The target is a bacterial protein containing a DUF4258 domain, and the sequence used here may be only one domain of it.

Target sequence: MPEVREKIVWSLHAIKKLRIEGLRKKEVETSLKECIIIEDYSMEGRPFPGCLVLGFINSTPVHSVIAIDKDFDRIFVITVYKPSLERWEYDWKTRKKQN

The site centers on a largely hydrophobic strand surface that includes the target's V65, A67, F76 and I78. Beside it, a helix presents L12, H13, K16 and K17, while loops contribute Y41, R46, P47, F48, R87 and R95. The binder is a helical minibinder of 66 residues.

Starting sequence: NSEPSPEERQADEYLDRFEDAVDRGDAPAARRIARQIRAAARGGSREAYFLELLADVYEREFERRQ

Computed backbone of the complex, before any changes:
């Protein structure tokens, strides 16, 4: 879980996604304080650990893709969206697949 | 505040096209766009890494499961 003191830096794409999804920037930032890592994309040779995390704004699930820059105490928000039951199981953590 | 850089605009354009392909369930298009993203990301910039990360996340939609 990212530390509360880390600066949150928003990508151009993520800012656009806020408007598209009808999400408020501060509410998403608050949801990141207690988010759960649901997919880990941290790999050797990459400059930053990256992950897909699940957070909530009240009872609404929100997925964020973040990269963590510990050298400069920053979290980058790369995209955000509200997961749908068309693609995600009821737990909001498990992807739906065919067969 | 400041205008987006050319690199930021390019990344955003790739991601828009990628998300559109994913949303319509077009796996061949999504895979082609992911390859273009990874080719464009070879410069090692922060934006290039962000593109690759999102490509990894979105390609999971089309993975087959056992």

Its third helix lays F50, L53, L54 and V57 against the target's strands, and its first helix meets the target's helix through D12, L15, D16 and E19. All structures and binding effects described here come from computation, not from experiment.

## Candidate 1: position 57

Changing V to M at position 57 leaves predicted binding about the same. The valine, in the third helix, rests against the target's Y41 and V65 and has a backbone hydrogen bond with R95. Methionine keeps all of this and also reaches the target's Y81. Elsewhere, binder E52 gains a salt bridge to target R46, while binder L53 loses touch with target V65. The longer side chain brings no net benefit, and the starting design remains the current lead.

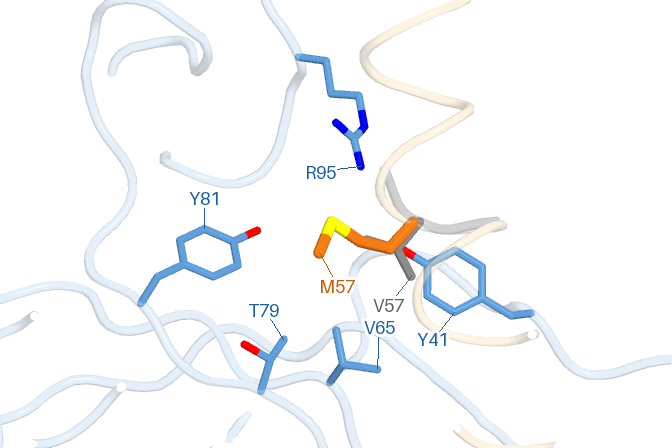
V to M at position 57, with the old side chain in gray, the new one in orange, and target residues Y41, V65, T79, Y81 and R95 in blue. Throughout, dashed lines are the polar contacts of just the one model drawn; the discussion ignores those that don't recur across predictions.

## Candidate 2: position 60

The candidate with R to K at position 60 is a better predicted binder. On the third helix, the arginine forms a salt bridge with the target's E39 and a hydrogen bond with Y41, but also brings its positive charge close to the target's R95. Lysine gives up both polar interactions and still lies against Y41 and R95, without that close approach of like charges. Binder R46 also gains contact with target F48. Relief of repulsion may outweigh the lost bonds. This candidate becomes the current lead.

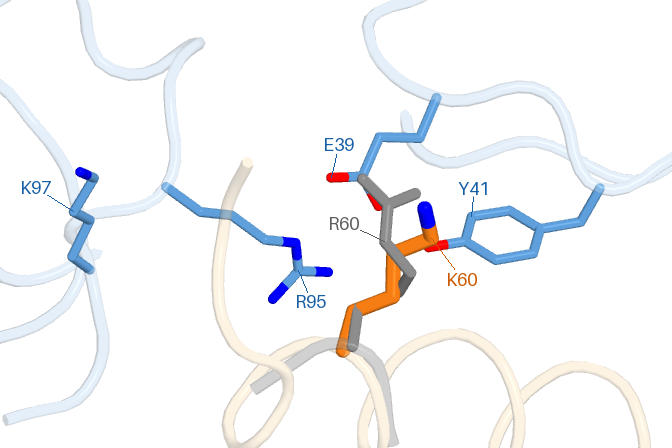
R to K at position 60, with target residues E39, Y41, R95 and K97.

## Candidate 3: position 50

Substituting F to L at position 50 is predicted to impair binding. The phenylalanine extends from the third helix across the target's A67, F76 and I78. The leucine variant cannot be placed reliably, so its contacts are unknown, but a smaller, branched side chain probably covers this hydrophobic patch less well than a broad ring. F50 stays.

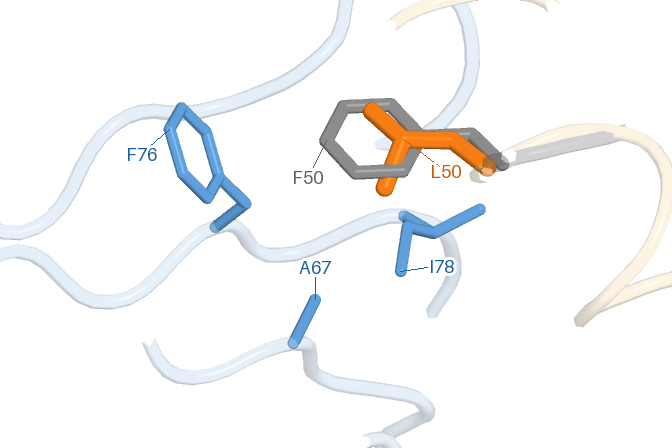
F to L at position 50, beside the target's A67, F76 and I78.

## Candidate 4: position 49

With Y to Q at position 49, the candidate is inferior by the score. In the current lead, this third-helix tyrosine lies along the target's loop at R46, P47 and F48 and hydrogen-bonds to the backbone of F48 and G50. Glutamine retains only the P47 contact, and binder R46 loses target F48 as well. The loop seems to suit a ring that provides both a flat surface and a well-placed hydroxyl, and the tyrosine is kept.

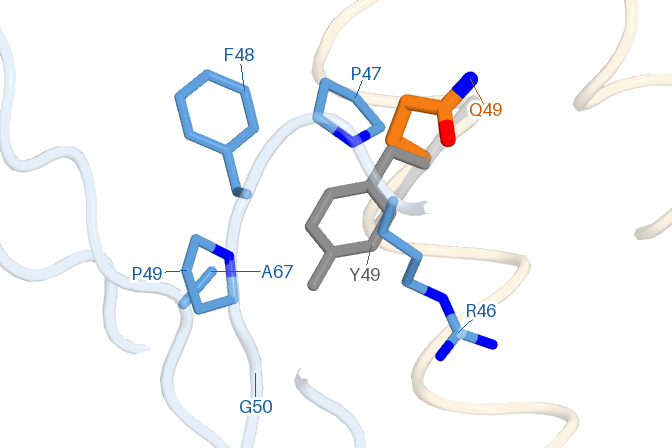
Y to Q at position 49, with target residues R46 through G50 and A67.

## Candidate 5: position 63

The substitution E to A at position 63 is predicted to be harmless, though no improvement. The residue sits in a loop after the third helix, where neither glutamate nor alanine makes a lasting contact with the target. That fits the lack of effect, and the current lead is unchanged.

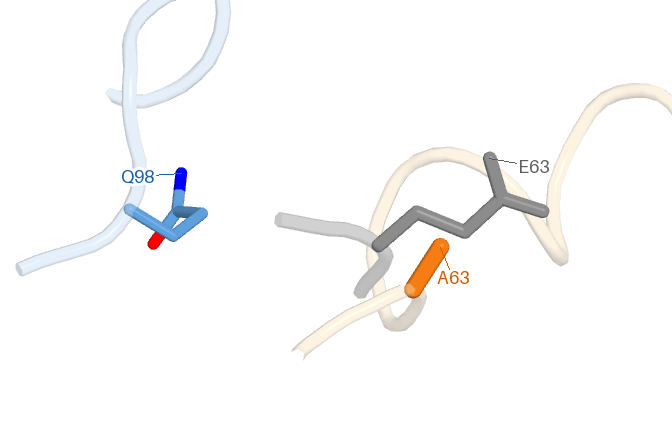
E to A at position 63, shown with the target's Q98.

## Candidate 6: position 52

Going from E to D at position 52 is computed to be neutral. The glutamate on the third helix pairs with the target's R46. Aspartate, one methylene shorter, preserves that salt bridge and adds a backbone hydrogen bond with the same residue, while the binder's own R46 loses contact with target F48. Either acid appears to serve, and E52 is retained.

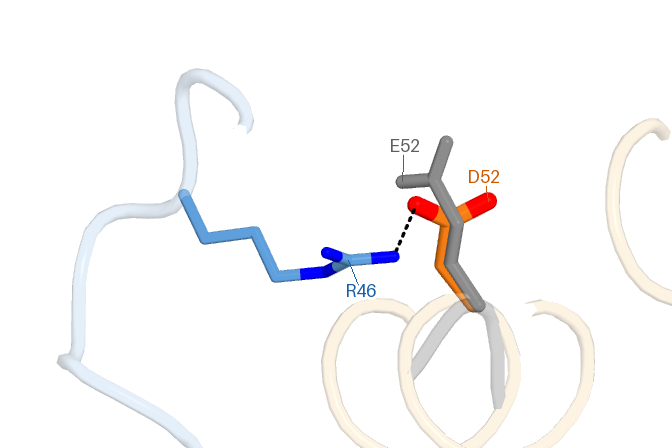
E to D at position 52, next to the target's R46.

## Candidate 7: position 52

E to W at position 52 gives a poorer predicted binder. Tryptophan leans against the target's R46 but cannot form the salt bridge. Binder R38 is no longer close to that arginine's like charge, which ought to help, and binder R46 again loses target F48. Since aspartate also lost the F48 contact without penalty, the missing negative charge or the added bulk is the likelier cause. The substitution is dropped.

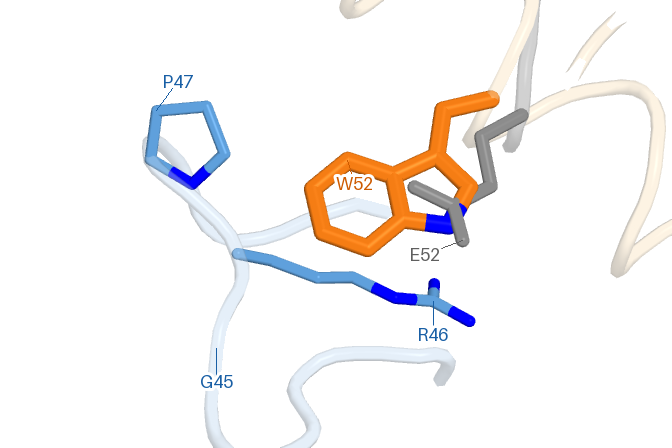
E to W at position 52, with target residues G45, R46 and P47.

## Candidate 8: position 56

The change of D to W at position 56 is computed to be unfavorable. One helical turn beyond position 52, the aspartate touches the target's Y41 and makes its own salt bridge to target R46. No dependable bound arrangement emerges with tryptophan. Loss of the charge pair and crowding by the indole are both plausible, and this candidate cannot separate them. The current lead keeps D56.

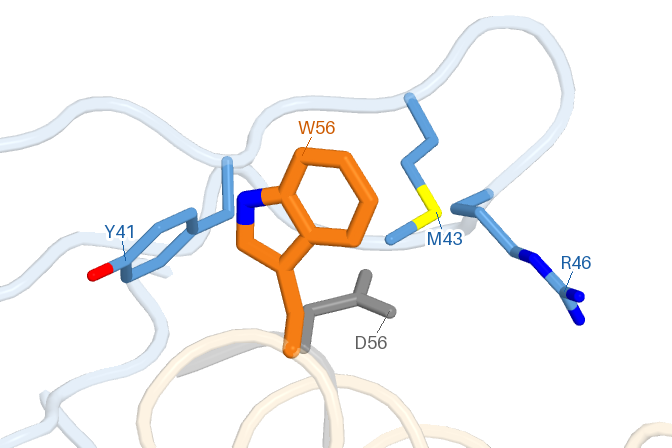
D to W at position 56, among the target's Y41, M43 and R46.

## Candidate 9: position 53

L to H at position 53 is predicted to impair binding severely. The leucine sits in the middle of the third helix's binding face, against the target's Y41, G50, V65 and I78. The histidine variant's placement is too uncertain to read contacts from. A polar imidazole would presumably be costly to bury in this mostly nonpolar spot without suitable hydrogen-bond partners. Leucine stays.

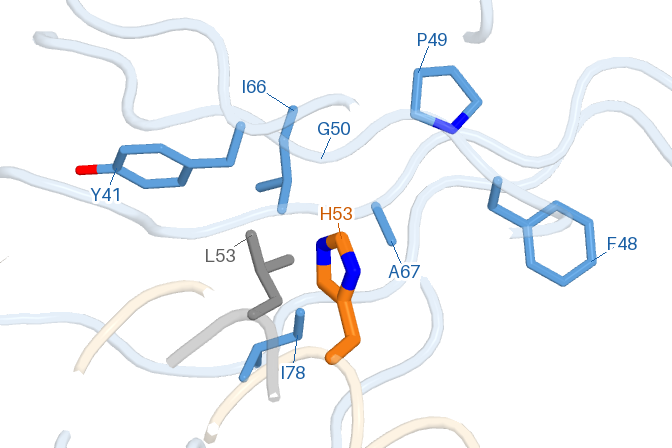
L to H at position 53, with surrounding target residues including Y41, G50, A67 and I78.

## Candidate 10: position 12

Changing D to S at position 12 is predicted to improve binding. The aspartate, in the first helix, touches the target's L12 and K16, hydrogen-bonds to H13 and forms a salt bridge with K16. Serine keeps L12, gives up the salt bridge and bonds to the backbone of H13. Farther away, binder E19 and Y58 gain contact with target T79 and Y81 respectively, while binder L54 loses target V65 and I78.

A neutral polar residue that engages the target's backbone may seat the helix better than the charge pair does. S12 joins K60 in the current lead.

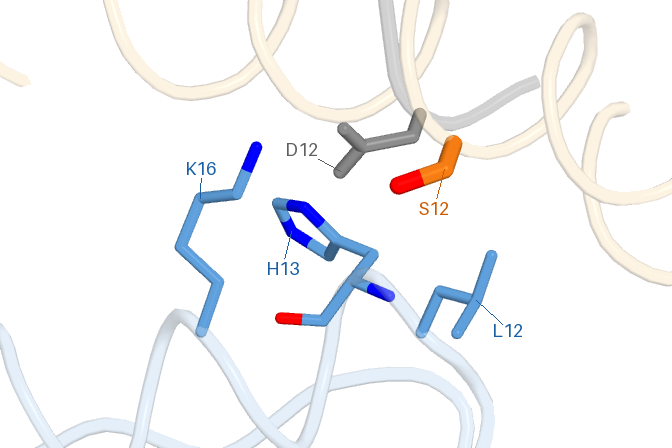
D to S at position 12, with target residues L12, H13 and K16.

## Candidate 11: position 28

P to R at position 28 makes no appreciable difference to predicted binding. This position is in the second helix, and neither residue engages the target consistently, which probably explains why so large a chemical change passes unnoticed. It is not carried forward.

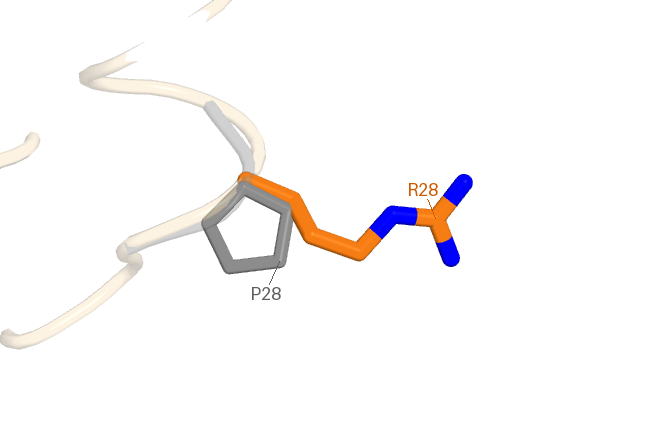
P to R at position 28, with no target residue near enough to be drawn.

## Candidate 12: position 46

The candidate carrying R to S at position 46 is a far poorer predicted binder. The binder's arginine, early in the third helix, lies against the target's F48 and F76, although its charge is near the target's R74. Serine removes that repulsion but holds no stable contact, and the hydrogen bond from binder S12 to the backbone of target H13 disappears too. The arginine's long chain and flat guanidinium seem to be worth much more against the aromatic rings than the like charge costs. It stays in the current lead.

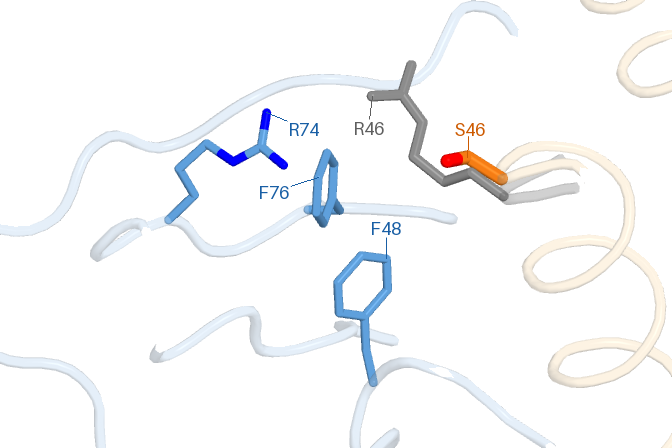
R to S at position 46, beside the target's F48, R74 and F76.

## Candidate 13: position 12

With S to N at position 12, the candidate is about level with the current lead by the score. Like serine, asparagine touches the target's L12 and bonds to the backbone of H13. Binder E19 gains contact with target K17 and binder F50 with target F48, while binder L53 loses target I78. Asparagine is close to aspartate in size, so serine's earlier advantage probably owes more to neutrality and the backbone bond than to smallness. Serine is retained.

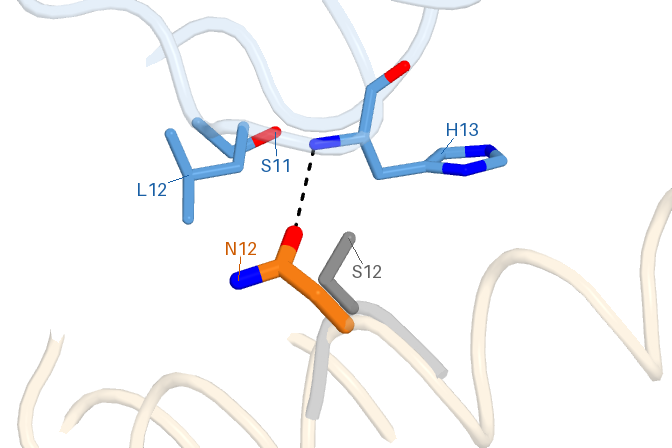
S to N at position 12, with target residues S11, L12 and H13.

## Candidate 14: position 58

Substituting Y to R at position 58 is predicted to improve binding greatly. Both side chains reach from the third helix to the target's Y81, and arginine also comes near the like charge of target K17, so its own contacts do not explain the gain.

Other changes appear along the binder's first helix: D16 gains a backbone hydrogen bond with target H13, E19 settles against target K17, and D23 forms a salt bridge with that lysine. Binder R38 is no longer near target R46, though binder E61 loses its salt bridge to target R95. The benefit may therefore be indirect, through a better seating of the first helix. R58 enters the current lead alongside S12 and K60.

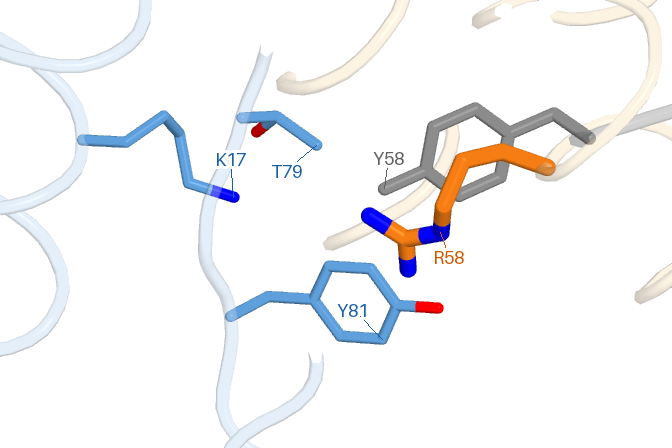
Y to R at position 58, with the target's K17, T79 and Y81.

## Candidate 15: position 61

E to D at position 61 is predicted to be neither helpful nor harmful. The glutamate, late in the third helix, rests on the target's R87. Aspartate keeps that contact, adds a backbone hydrogen bond with R87 and forms a salt bridge with target R95, while binder E19 loses its packing against target H13. The added polar bonds yield no net gain, and E61 stays.

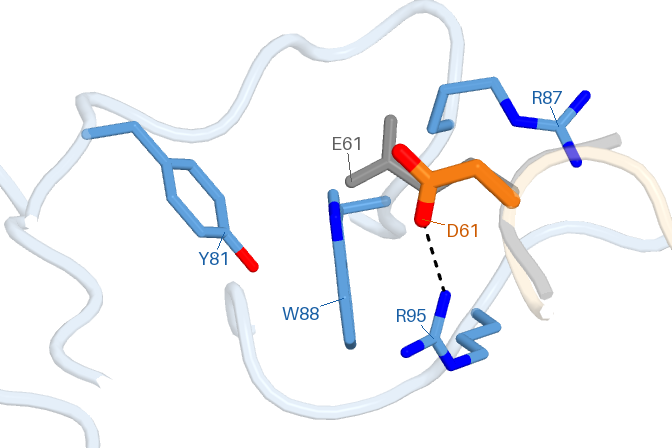
D in place of E at position 61, with target residues Y81, R87, W88 and R95.

## Candidate 16: position 51

The substitution L to A at position 51 is computed to have little effect. Although it neighbors F50 in the third helix, this position has no persistent target contact with either side chain. Binder S12 picks up contact with target H13 and binder F50 with target F48, without evident benefit. The current lead stands.

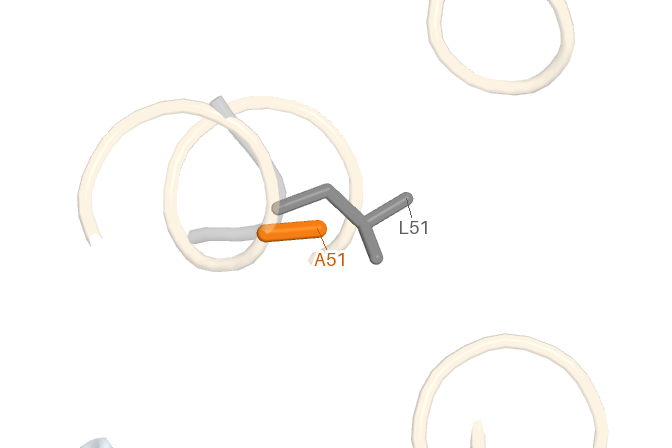
L to A at position 51, with no target residue close enough to show.

## The final design

The best design is candidate 14, which combines D to S at position 12, Y to R at position 58 and R to K at position 60. It is a far better predicted binder than the starting design, and its interface is modelled with confidence.

Final sequence: NSEPSPEERQASEYLDRFEDAVDRGDAPAARRIARQIRAAARGGSREAYFLELLADVREKEFERRQ

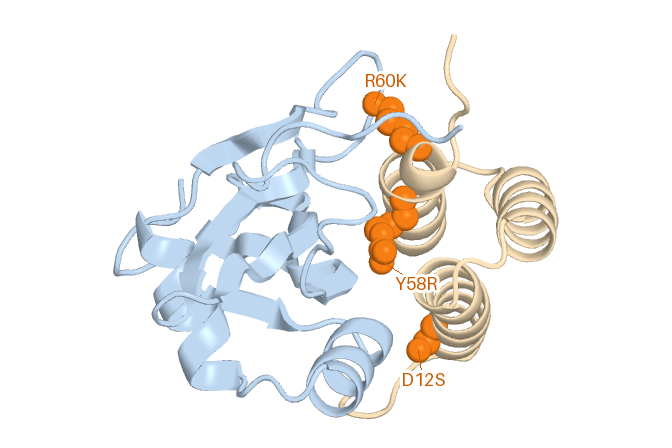
The whole final complex, with the target in pale blue, the binder in pale orange and the side chains that differ from the start as orange spheres.

## What this target wants from a binder

The predictions favor a helix that covers the target's strands with hydrophobic side chains, notably an aromatic ring at binder position 50 and leucine at 53, with valine or methionine acceptable at 57. Next to this core they favor tyrosine at 49, which both lies along the target's loop and bonds to its backbone, and a long arginine at 46 against the target's F48 and F76. Acids at binder positions 52 and 56 complement the target's R46, and either length works at 52.

Toward the target's helix, the preference is for a neutral hydrogen-bonding residue, serine or asparagine, at binder position 12. The binder's D16, E19 and D23 pair with the target's K16 and K17 in the model, although no candidate tests them. Arginine is strongly preferred to tyrosine at 58, perhaps indirectly, and lysine is preferred to arginine at 60, beside the target's R95.

The predictions argue most strongly against histidine at 53 and serine at 46, and also against leucine at 50, glutamine at 49 and tryptophan in place of the acid at 52 or 56. Substitutions at 28, 51 and 63, which lack steady contacts, offer little, as does shortening the acid at 61. Charge pairing alone is an unreliable guide here: predicted binding can improve when a salt bridge is lost, and an arginine near a like charge can still be the favored residue.